The delta subunit of ATP synthase from Gammaproteobacteria presents a binder with a mixed chemical problem. The site is mostly helical, with exposed methionines, leucines and isoleucines interspersed with acidic side chains and a few basic ones. A partner has to cover the greasy surface without stranding the charges beside it.

The target sequence is: MAQESITIARPYADAIFARAKESSSLEQWSQTLELLGTVMSDAAMSDVVGNPNISKQQLTEMILGIGGEQLTGEAENLVRLLVENGRLVIAPEIATLFEERKNAERGVLEVELVSAYVIDEDQKQALADALKAKLGSDINMTTSEDPELIGGMRIRAGDLVIDGSVQGQLTKLANELGI

The starting design, a 67-residue minibinder with three helices, is: MTEEELEKKFGYKSDEPHIKRVDFLDSNITAEELIKIFEERFNIAPDEKTAERFLELLKKIREKLEQ

Predicted starting complex, target first:
């Protein structure tokens, strides 16, 4: 059951992802699919969709009304297609698979910077920008202070830990990630 | 169903009649108004608990759209 839903959802997610890349609208489609997935995962919607009195046209009208301006243009066409094909119920799976494709393509590295010194926002942004330039990934950096830290600074990305100079750390991080 | 076929389908303009949207994102919708909308537009007669759960969904959606 869940495996069949994922199998059916994958072509939709792949097609939406390809279109989003063509039109440079990955974030817009991510928001649209998150909205549809949220709506179709909610128990209030399960009660409505299961009601035999609601037609496909009425269901479409309801979804477009809930989504407002987020569900216009191509997003509206997607909603109509999903309702026509009886696939609206797998919108959560489509959203999940789309996000998996987006994360795999773009990569967002969670990076922790631990420092014995105060790191201001300009320094933090400069390091994040350098890491992005070197690694080709968006960086979500968090900072913390540890005055007892030997070596003055540590950068952690997943299981990789690097001490020492910022340039040395960037080179080592890239090597460990296979970039 | 190929990736190319899916792209063509949801990238084209529909000849379907225009559907006049219910504005669910108006933050002033009350439970009484929601029940009337369900009865008039969707042929559903919800009880008060169902309407309240739907209002909670609408609040969740509004919050997502404001972020």
């Amino acid at each position: 059951m869940a495996q069949e839903s994922i199998t059916i959802a994958r072509p939709y997610a792949d097609a939406i992802f390809a279109r989003a890349k063509e039109s440079s609208s990955l974030e817009q489609w991510s928001q649209t699919l998150e909205l549809l997935g949220t709506v179709m995962s909610d128990a209030a919607m399960s009660d409505v969709v299961g009601n035999p009195n609601i037609s496909k046209q009425q269901l479409t009208e309801m979804i477009l009304g809930i989504g407002g301006e987020q569900l216009t243009g191509e997003a509206e066409n997607l909603v109509r297609l999903l309702v026509e094909n009886g696939r609206l119920v797998i919108a959560p799976e489509i959203a999940t698979l789309f996000e998996e494709r987006k994360n795999a393509e773009r990569g967002v590295l969670e990076v922790e910077l631990v420092s014995a010194y105060v790191i201001d926002e300009d320094q933090k942004q400069a390091l994040a920008d350098a890491l992005k330039a070197k690694l080709g990934s968006d960086i979500n950096m968090t900072t913390s202070e540890d005055p007892e830290l030997i070596g003055g600074m540590r950068i952690r990305a997943g299981d990789l830990v690097i001490d020492g100079s910022v340039q040395g750390q960037l080179t080592k991080l890239a090597n460990e990630l296979g970039i | 169903m190929t990736e190319e076929e899916l792209e063509k389908k949801f990238g084209y303009k529909s000849d379907e009649p225009h559907i006049k949207r219910v504005d669910f994102l108006d933050s002033n919708i009350t439970a009484e108004e929601l029940i009337k909308i369900f009865e008039e537009r969707f042929n559903i007669a919800p009880d008060e608990k169902t309407a309240e759960r739907f209002l909670e969904l609408l609040k969740k959606i509004r919050e997502k759209l404001e972020q």

All structures here are computed, and every change in binding reflects a structure prediction model's assessment of the interface, with nothing measured. Mutations are always in the binder.

We begin with Met1 to Pro, Glu7 to Lys and His18 to Glu. Met1 rests on the target's Tyr12, Glu7 grazes its Ala15 and Ala18, and His18 has no stable partner. For this mutant, predicted affinity holds steady, so the starting design stays. Lys7 forms a salt bridge with the target's Glu22, but Pro1 gives up the tyrosine and Glu18 only brushes the target's Arg80. Gains and losses may cancel.

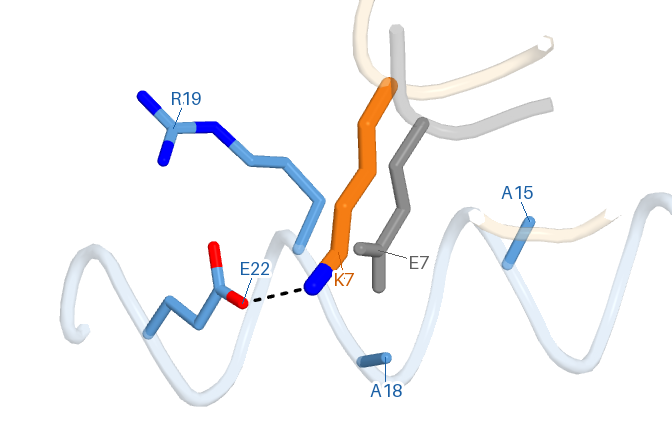
Glu7 to Lys near the target's Ala15, Ala18, Arg19 and Glu22, with the old side chain gray, the new one orange and target residues blue. These views use one predicted model apiece and draw its polar contacts as dashes; the text goes by what most predictions agree on, which may be fewer bonds.

Phe42 to Ala removes a helix 2 ring that lies against the target's Gln58, Glu61 and Met62. The model says this greatly weakens the interface, and it can no longer place the binder reliably. A methyl group presumably cannot cover the surface that the ring buries.

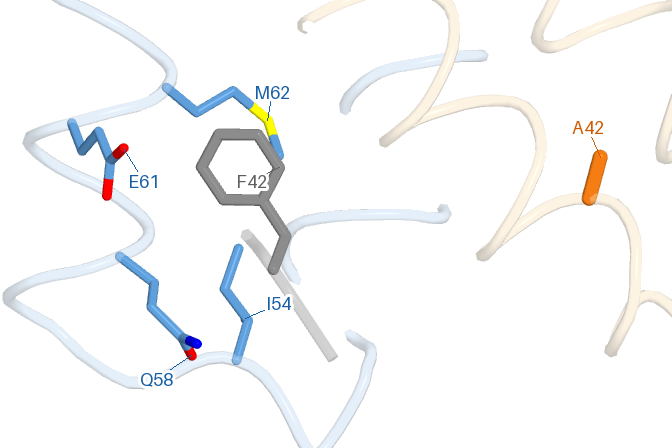
Phe42 to Ala, laid onto the earlier pose, with the target's Ile54, Gln58, Glu61 and Met62.

The next mutant combines Glu3 to Met, Arg41 to Phe and Arg53 to Ile. Glu3 skims the target's Asp14 and Ala15, while the arginines pair with its Glu61 and Asp47, respectively. Predicted binding deteriorates sharply against the best design so far, and the pose becomes uncertain. Losing both salt bridges is a plausible cause, though the mutations cannot be separated.

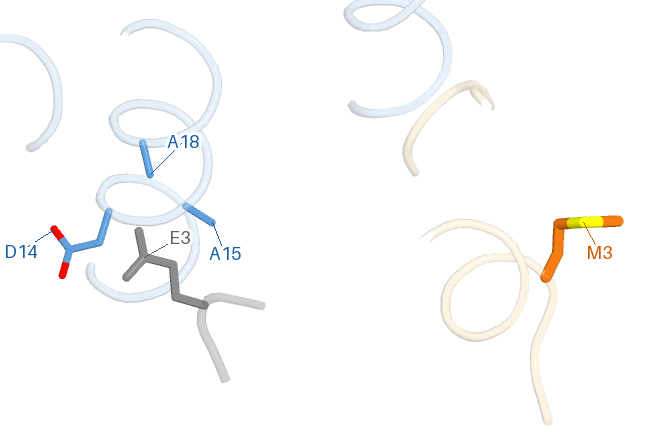
Glu3 to Met, laid onto the earlier pose, with the target's Asp14, Ala15 and Ala18.

Lys20 to Pro alters a loop residue that only just reaches the target's Glu61. If tested, it should come out level with the best design so far, and it is not kept. The proline is equally peripheral, and the loop seems to accept its rigid backbone.

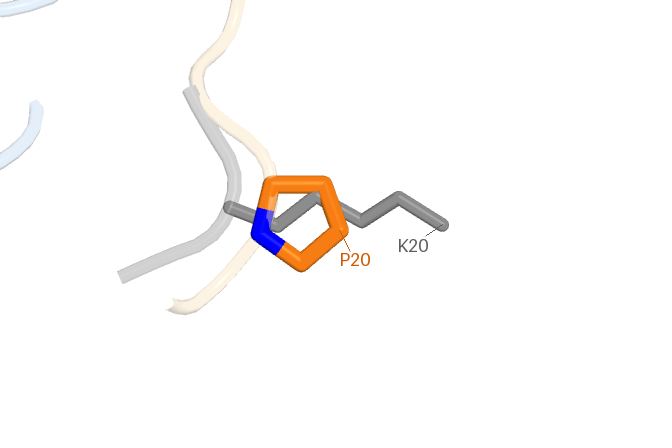
Lys20 to Pro, with no target residue close enough to be drawn.

Phe10 to Asn replaces a helix 1 ring that sits against the target's Ile16, Arg19 and Leu78, while its backbone hydrogen-bonds to Asn77. No net effect on binding is predicted, and Phe10 stays. Asn10 makes no lasting contact, so the contacts do not explain this tolerance.

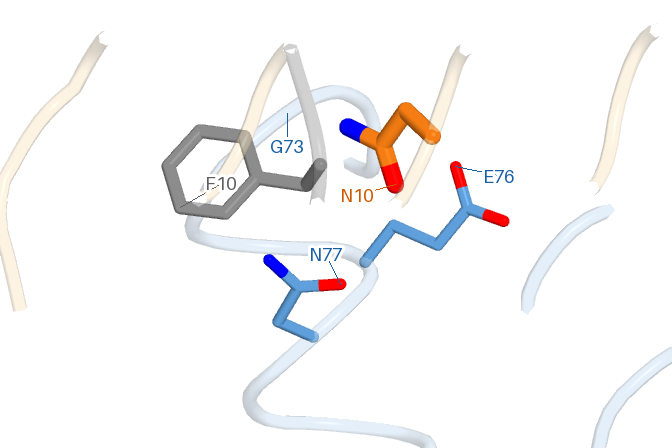
Phe10 to Asn, with the old binder laid onto the new pose, near the target's Gly73, Glu76 and Asn77.

Phe24 to Leu, Phe54 to Ile and Leu58 to Ala come together. On the target, Phe24 covers Met62, Gly65 and Ile66, Phe54 covers Met45, Val48, Met62 and Ile66, and Leu58 meets Ile66. Introduced into the best design so far, they produce a large predicted loss in binding, with no trustworthy pose. Shrinking neighboring side chains all at once probably leaves this hydrophobic patch underfilled.

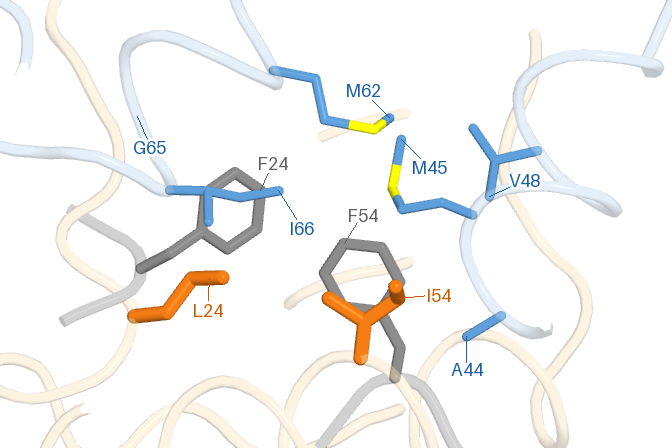
Phe54 to Ile and Phe24 to Leu, laid onto the earlier pose, with the target's Met45, Val48, Met62 and Ile66.

Arg53 to His changes only the partner of the target's Asp47. Predicted affinity declines. His53 lies against the target's Ala44 and hydrogen-bonds to Asp42, but the Asp47 salt bridge goes, as does the one from the binder's Lys60 to Asp42. A shorter, largely neutral side chain appears to be a poor substitute on this acidic stretch.

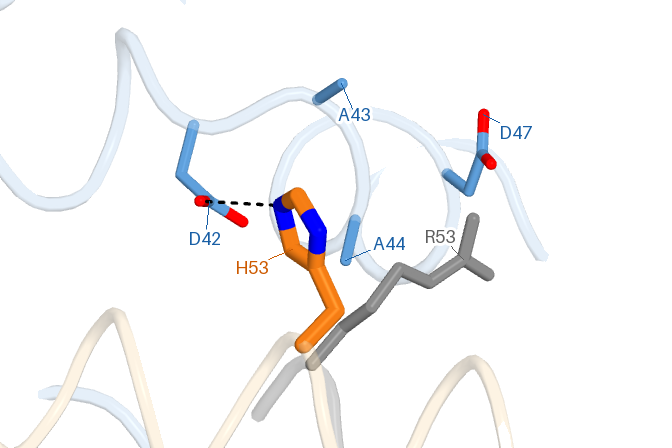
Arg53 to His beside the target's Asp42, Ala43, Ala44 and Asp47.

Another mutant carries Arg21 to Leu, Arg41 to His and Phe42 to Asn. Arg21 lies along the target's Leu64, hydrogen-bonds to the backbone of Gly68 and Leu71, and pairs with Glu76. Arg41 and Phe42 engage the target around Gln58 and Glu61. The model finds the interface far weaker and settles on no dependable pose. Losing the Phe42 ring might suffice, as the alanine mutant suggests, so we learn little about the arginines.

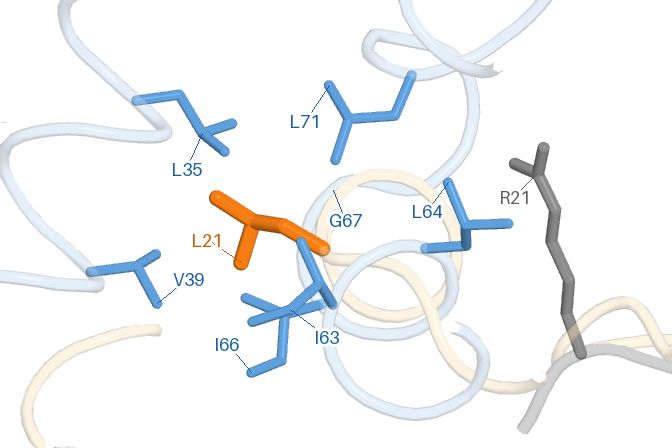
Arg21 to Leu, laid onto the earlier pose, with target residues including Leu64, Ile66, Gly67 and Leu71.

Glu3 to Lys, Phe38 to Leu and Arg41 to Lys alter the residues that meet the target at Asp14 and Ala15, at Met62, and at Gln58 and Glu61, respectively. Computed binding falls below the best design so far. Lys41 keeps its backbone hydrogen bond to Gln58 but loses the Glu61 salt bridge, Leu38 hardly reaches Met62, and helix 1 shifts, leaving Lys3 near the target's Asn77. Any of these could contribute.

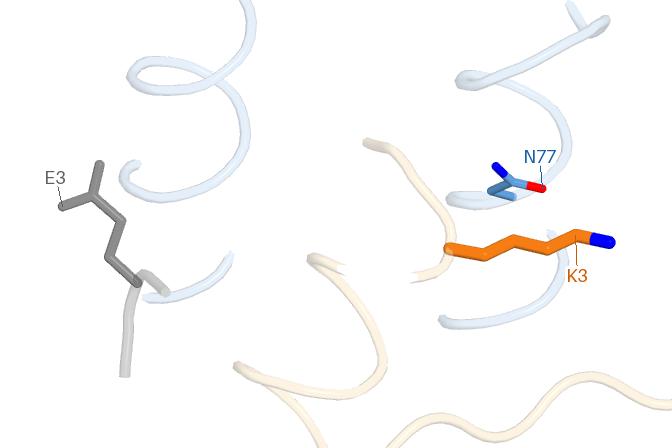
Glu3 to Lys, with the old binder laid onto the new pose, near the target's Asn77.

Glu3 to Lys appears again with Ile19 to Leu and Leu57 to His. Ile19 has no regular partner, whereas Leu57 rests on the target's Asp42 and Met45. This mutant should come out far behind the best design so far. Lys3 meets the target's Ala15, Leu19 its Gln57 and Glu61, and His57 hydrogen-bonds to the backbone of its Val39. However, position 57 leaves Met45 and the binder's Arg53 loses its salt bridge, so a polar ring may be unsettling helix 3.

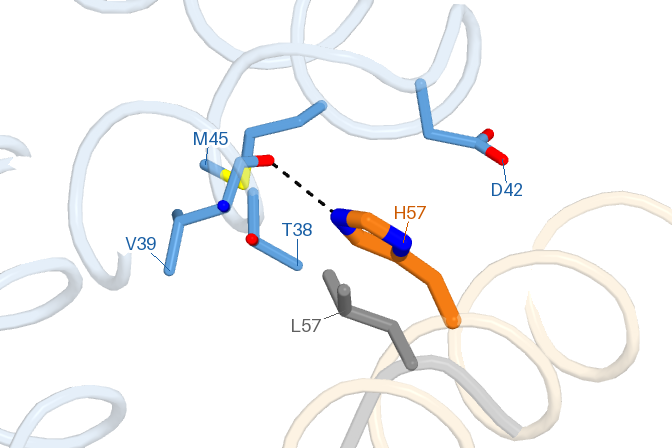
Leu57 to His among the target's Thr38, Val39, Asp42 and Met45.

Gly11 to Val adds a side chain just after helix 1, where glycine scarcely contacts the target's Glu74. The predicted consequence is enhanced binding, and this becomes the best design so far. Val11 leans on the target's Arg19, as the binder's Glu7 now does, and the binder's Glu16 and Ile19 engage the target's Arg80. Valine probably supplies nonpolar surface for the stem of Arg19 and may also stiffen the loop.

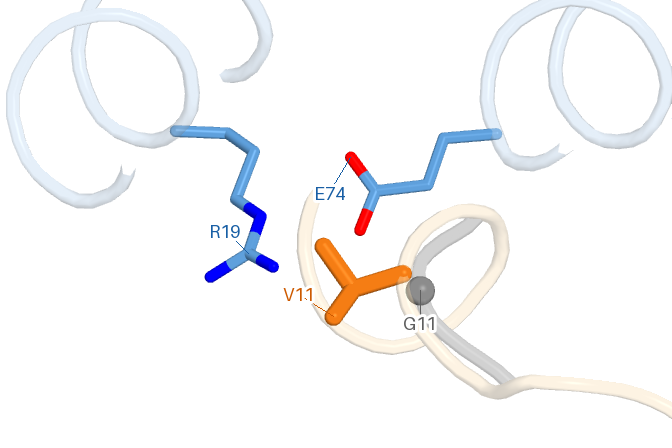
Gly11 to Val with the target's Arg19 and Glu74.

On that background come His18 to Ser, Val22 to Ile and Arg41 to Lys. His18 is unengaged, Val22 grazes the target's Gly65, and Arg41 pairs with its Glu61. Together they produce a large loss in modelled binding. Ser18 and Ile22 add little, Lys41 again misses the salt bridge, and the binder's Phe42 loses touch with Glu61. Arginine's longer reach may matter, although it is never changed alone.

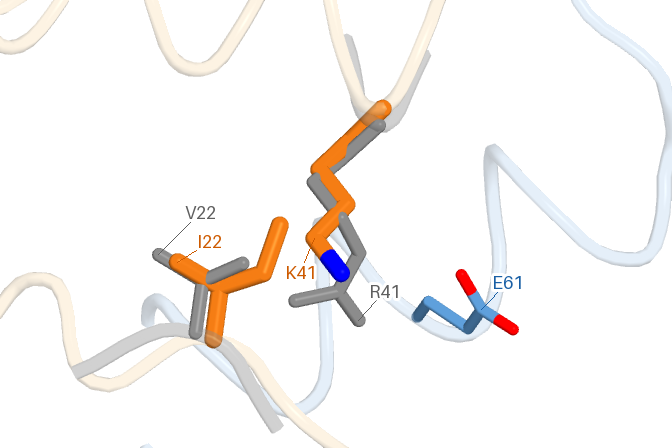
Arg41 to Lys and Val22 to Ile with the target's Glu61.

Arg21 to Lys, Arg53 to Ala and Leu65 to Val change the residues that pair with the target's Glu76, pair with its Asp47, and cover its Leu35 and Gln70, respectively. For this mutant, predicted affinity drops. All the replacements make only glancing contact. Lys21 retains the charge but neither the salt bridge nor the hydrogen bonds to the target backbone, which suggests that they need a branched guanidinium group. Its share of the loss is unknown.

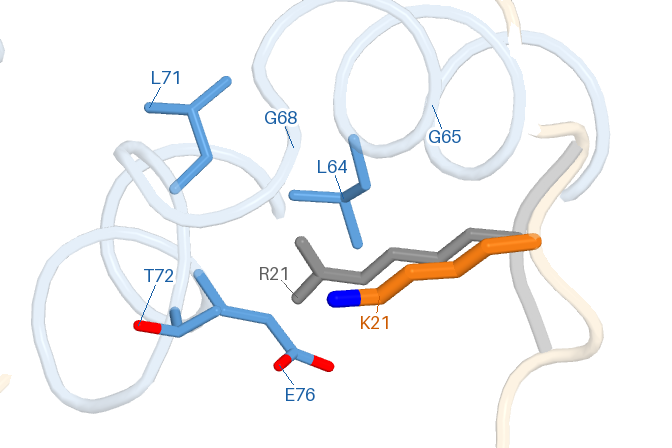
Arg21 to Lys with the target's Leu64, Gly68, Leu71 and Glu76.

Phe24 to Leu now comes alone, replacing the ring over the target's Met62, Gly65 and Ile66. The model says it leaves the interface about as strong, and it is not adopted here. Leu24 gives up Met62 but gains a backbone hydrogen bond with Gly65, and the binder's Leu25 reaches Ile66. The earlier large loss therefore probably involved position 54, position 58 or the combination.

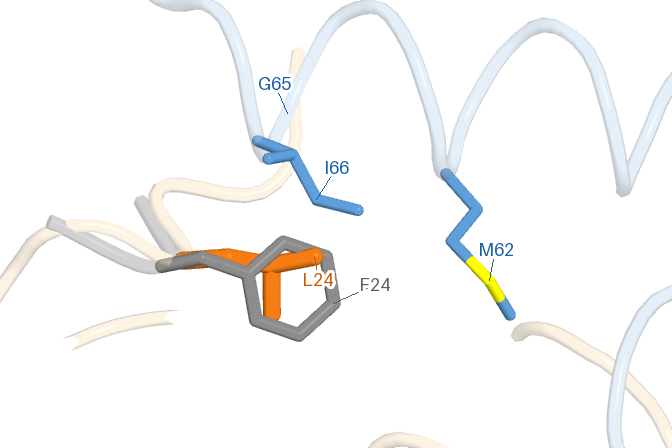
Phe24 to Leu with the target's Met62, Gly65 and Ile66.

Val22 to Met lengthens a loop side chain that is only marginally in contact with the target's Gly65. Predicted binding deteriorates relative to the best design so far. Met22 merely skims the target's Glu61 and Gly65, and the contacts offer no clear explanation.

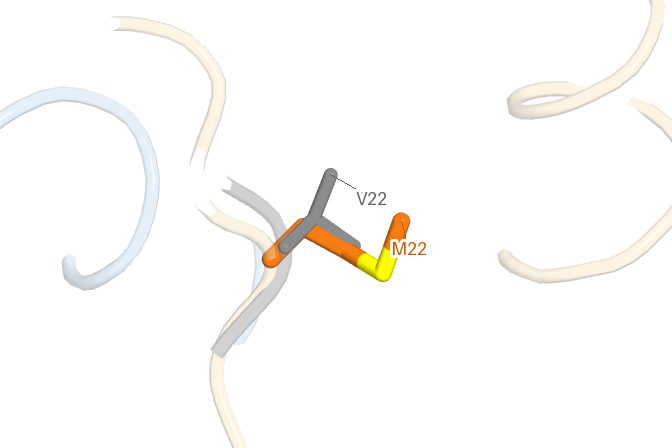
Val22 to Met, with no target residue near enough to be drawn.

Next are Leu6 to Ile, Glu7 to Lys and Asp23 to Asn. Leu6 lies on the target's Pro11 and Tyr12, Glu7 touches its Arg19 while close to the like charge of Glu22, and Asp23 has no partner. This mutant is expected to come out ahead, and it becomes the best design so far. Ile6 adds the target's Ala15, Lys7 pairs with Glu22, and Asn23 remains unengaged. Turning repulsion into attraction is an appealing explanation, but the same salt bridge brought no net gain in the first mutant, so context or the companion mutations probably matter.

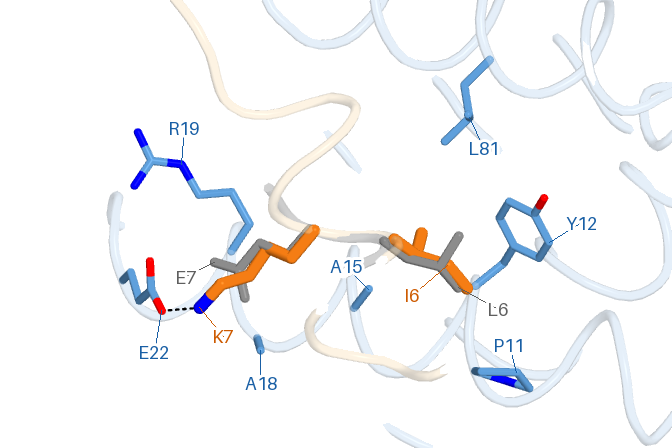
Leu6 to Ile and Glu7 to Lys with the target's Pro11, Tyr12, Ala15, Arg19 and Glu22.

The binder is then changed by Phe10 to Tyr, Lys60 to Glu and Ile61 to Leu. On the target, Phe10 now nestles among Ala15, Ile16, Arg19, Trp29, Asn77 and Leu78, Lys60 pairs with Asp42, and Ile61 covers Thr38, Val39 and Ile66. Binding is predicted to be impaired. Tyr10 hydrogen-bonds to the backbone of Ala15, but the binder's Tyr12 loses Asn77, Leu61 loses Ile66, and Glu60 forfeits the salt bridge. An acid facing this acidic stretch is a reasonable suspect, though not an isolated one.

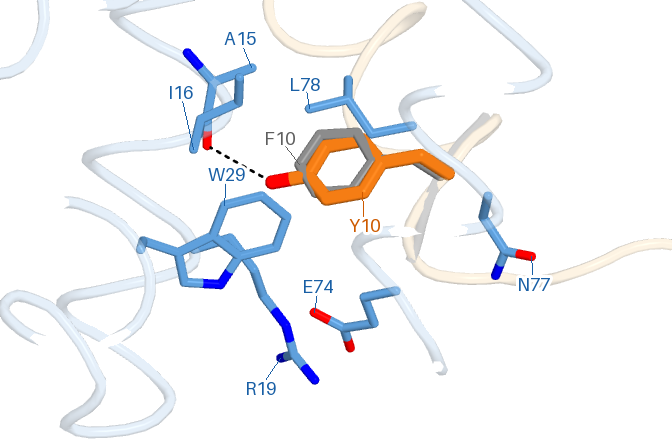
Phe10 to Tyr among the target's Ala15, Ile16, Arg19, Trp29, Asn77 and Leu78.

Another mutant joins Glu3 to Ala, Lys9 to Met and Phe24 to Leu. Glu3 now lies on the target's Ala15 and against the like charge of Asp14, Lys9 rests on its Leu81, and Phe24 covers its Met62, Gly65 and Ile66. They produce a predicted gain over the best design so far, and all are kept. Ala3 fits against Pro11, Asp14 and Ala15 without the repulsion, Met9 offers Leu81 an uncharged partner, and Leu24 shares Ile66 with the binder's Leu25. Since Leu24 alone was neutral, the helix 1 mutations are the likelier source.

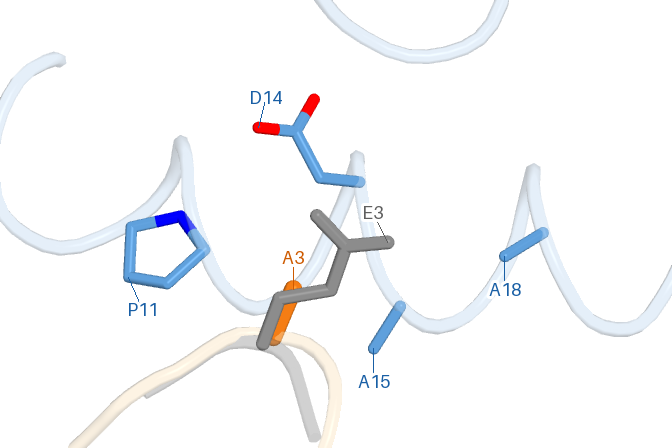
Glu3 to Ala with the target's Pro11, Asp14, Ala15 and Ala18.

This mutant is the best overall, with a confidently modelled interface and predicted binding far better than at the start. It carries Glu3 to Ala, Leu6 to Ile, Glu7 to Lys, Lys9 to Met, Gly11 to Val, Asp23 to Asn and Phe24 to Leu.

Its sequence is: MTAEEIKKMFVYKSDEPHIKRVNLLDSNITAEELIKIFEERFNIAPDEKTAERFLELLKKIREKLEQ

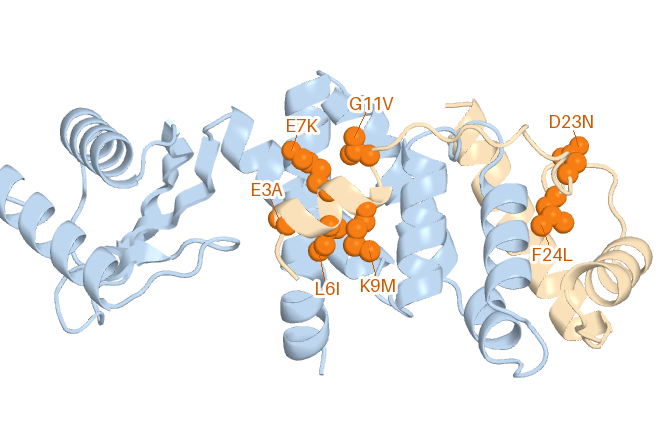
The final complex, with the target pale blue, the binder pale orange and the side chains that differ from the start as orange spheres.

The predictions favor a well-filled hydrophobic center over the target's Met45, Val48, Met62 and Ile66. The binder's Phe42 has the clearest individual support. Phe38, Phe54, Leu57, Leu58 and Ile61 also look worth keeping, though they change only in combinations, and position 24 accepts Phe or Leu.

Around that center, the predictions favor positive charges that can reach the target's acids: Arg53 for Asp47 and, less certainly, Arg41 for Glu61, Arg21 for Glu76 and Lys60 for Asp42. Along helix 1 they favor Val at 11 against the target's Arg19 and, as groups, Ala at 3, Ile at 6, Lys at 7 and Met at 9. Position 10 is more forgiving than its contacts imply. They argue against shrinking the central side chains together, placing acids opposite the target's acids, assuming that lysine can replace arginine, putting methionine at 22, and trading a salt bridge or hydrophobic contact for a new hydrogen bond.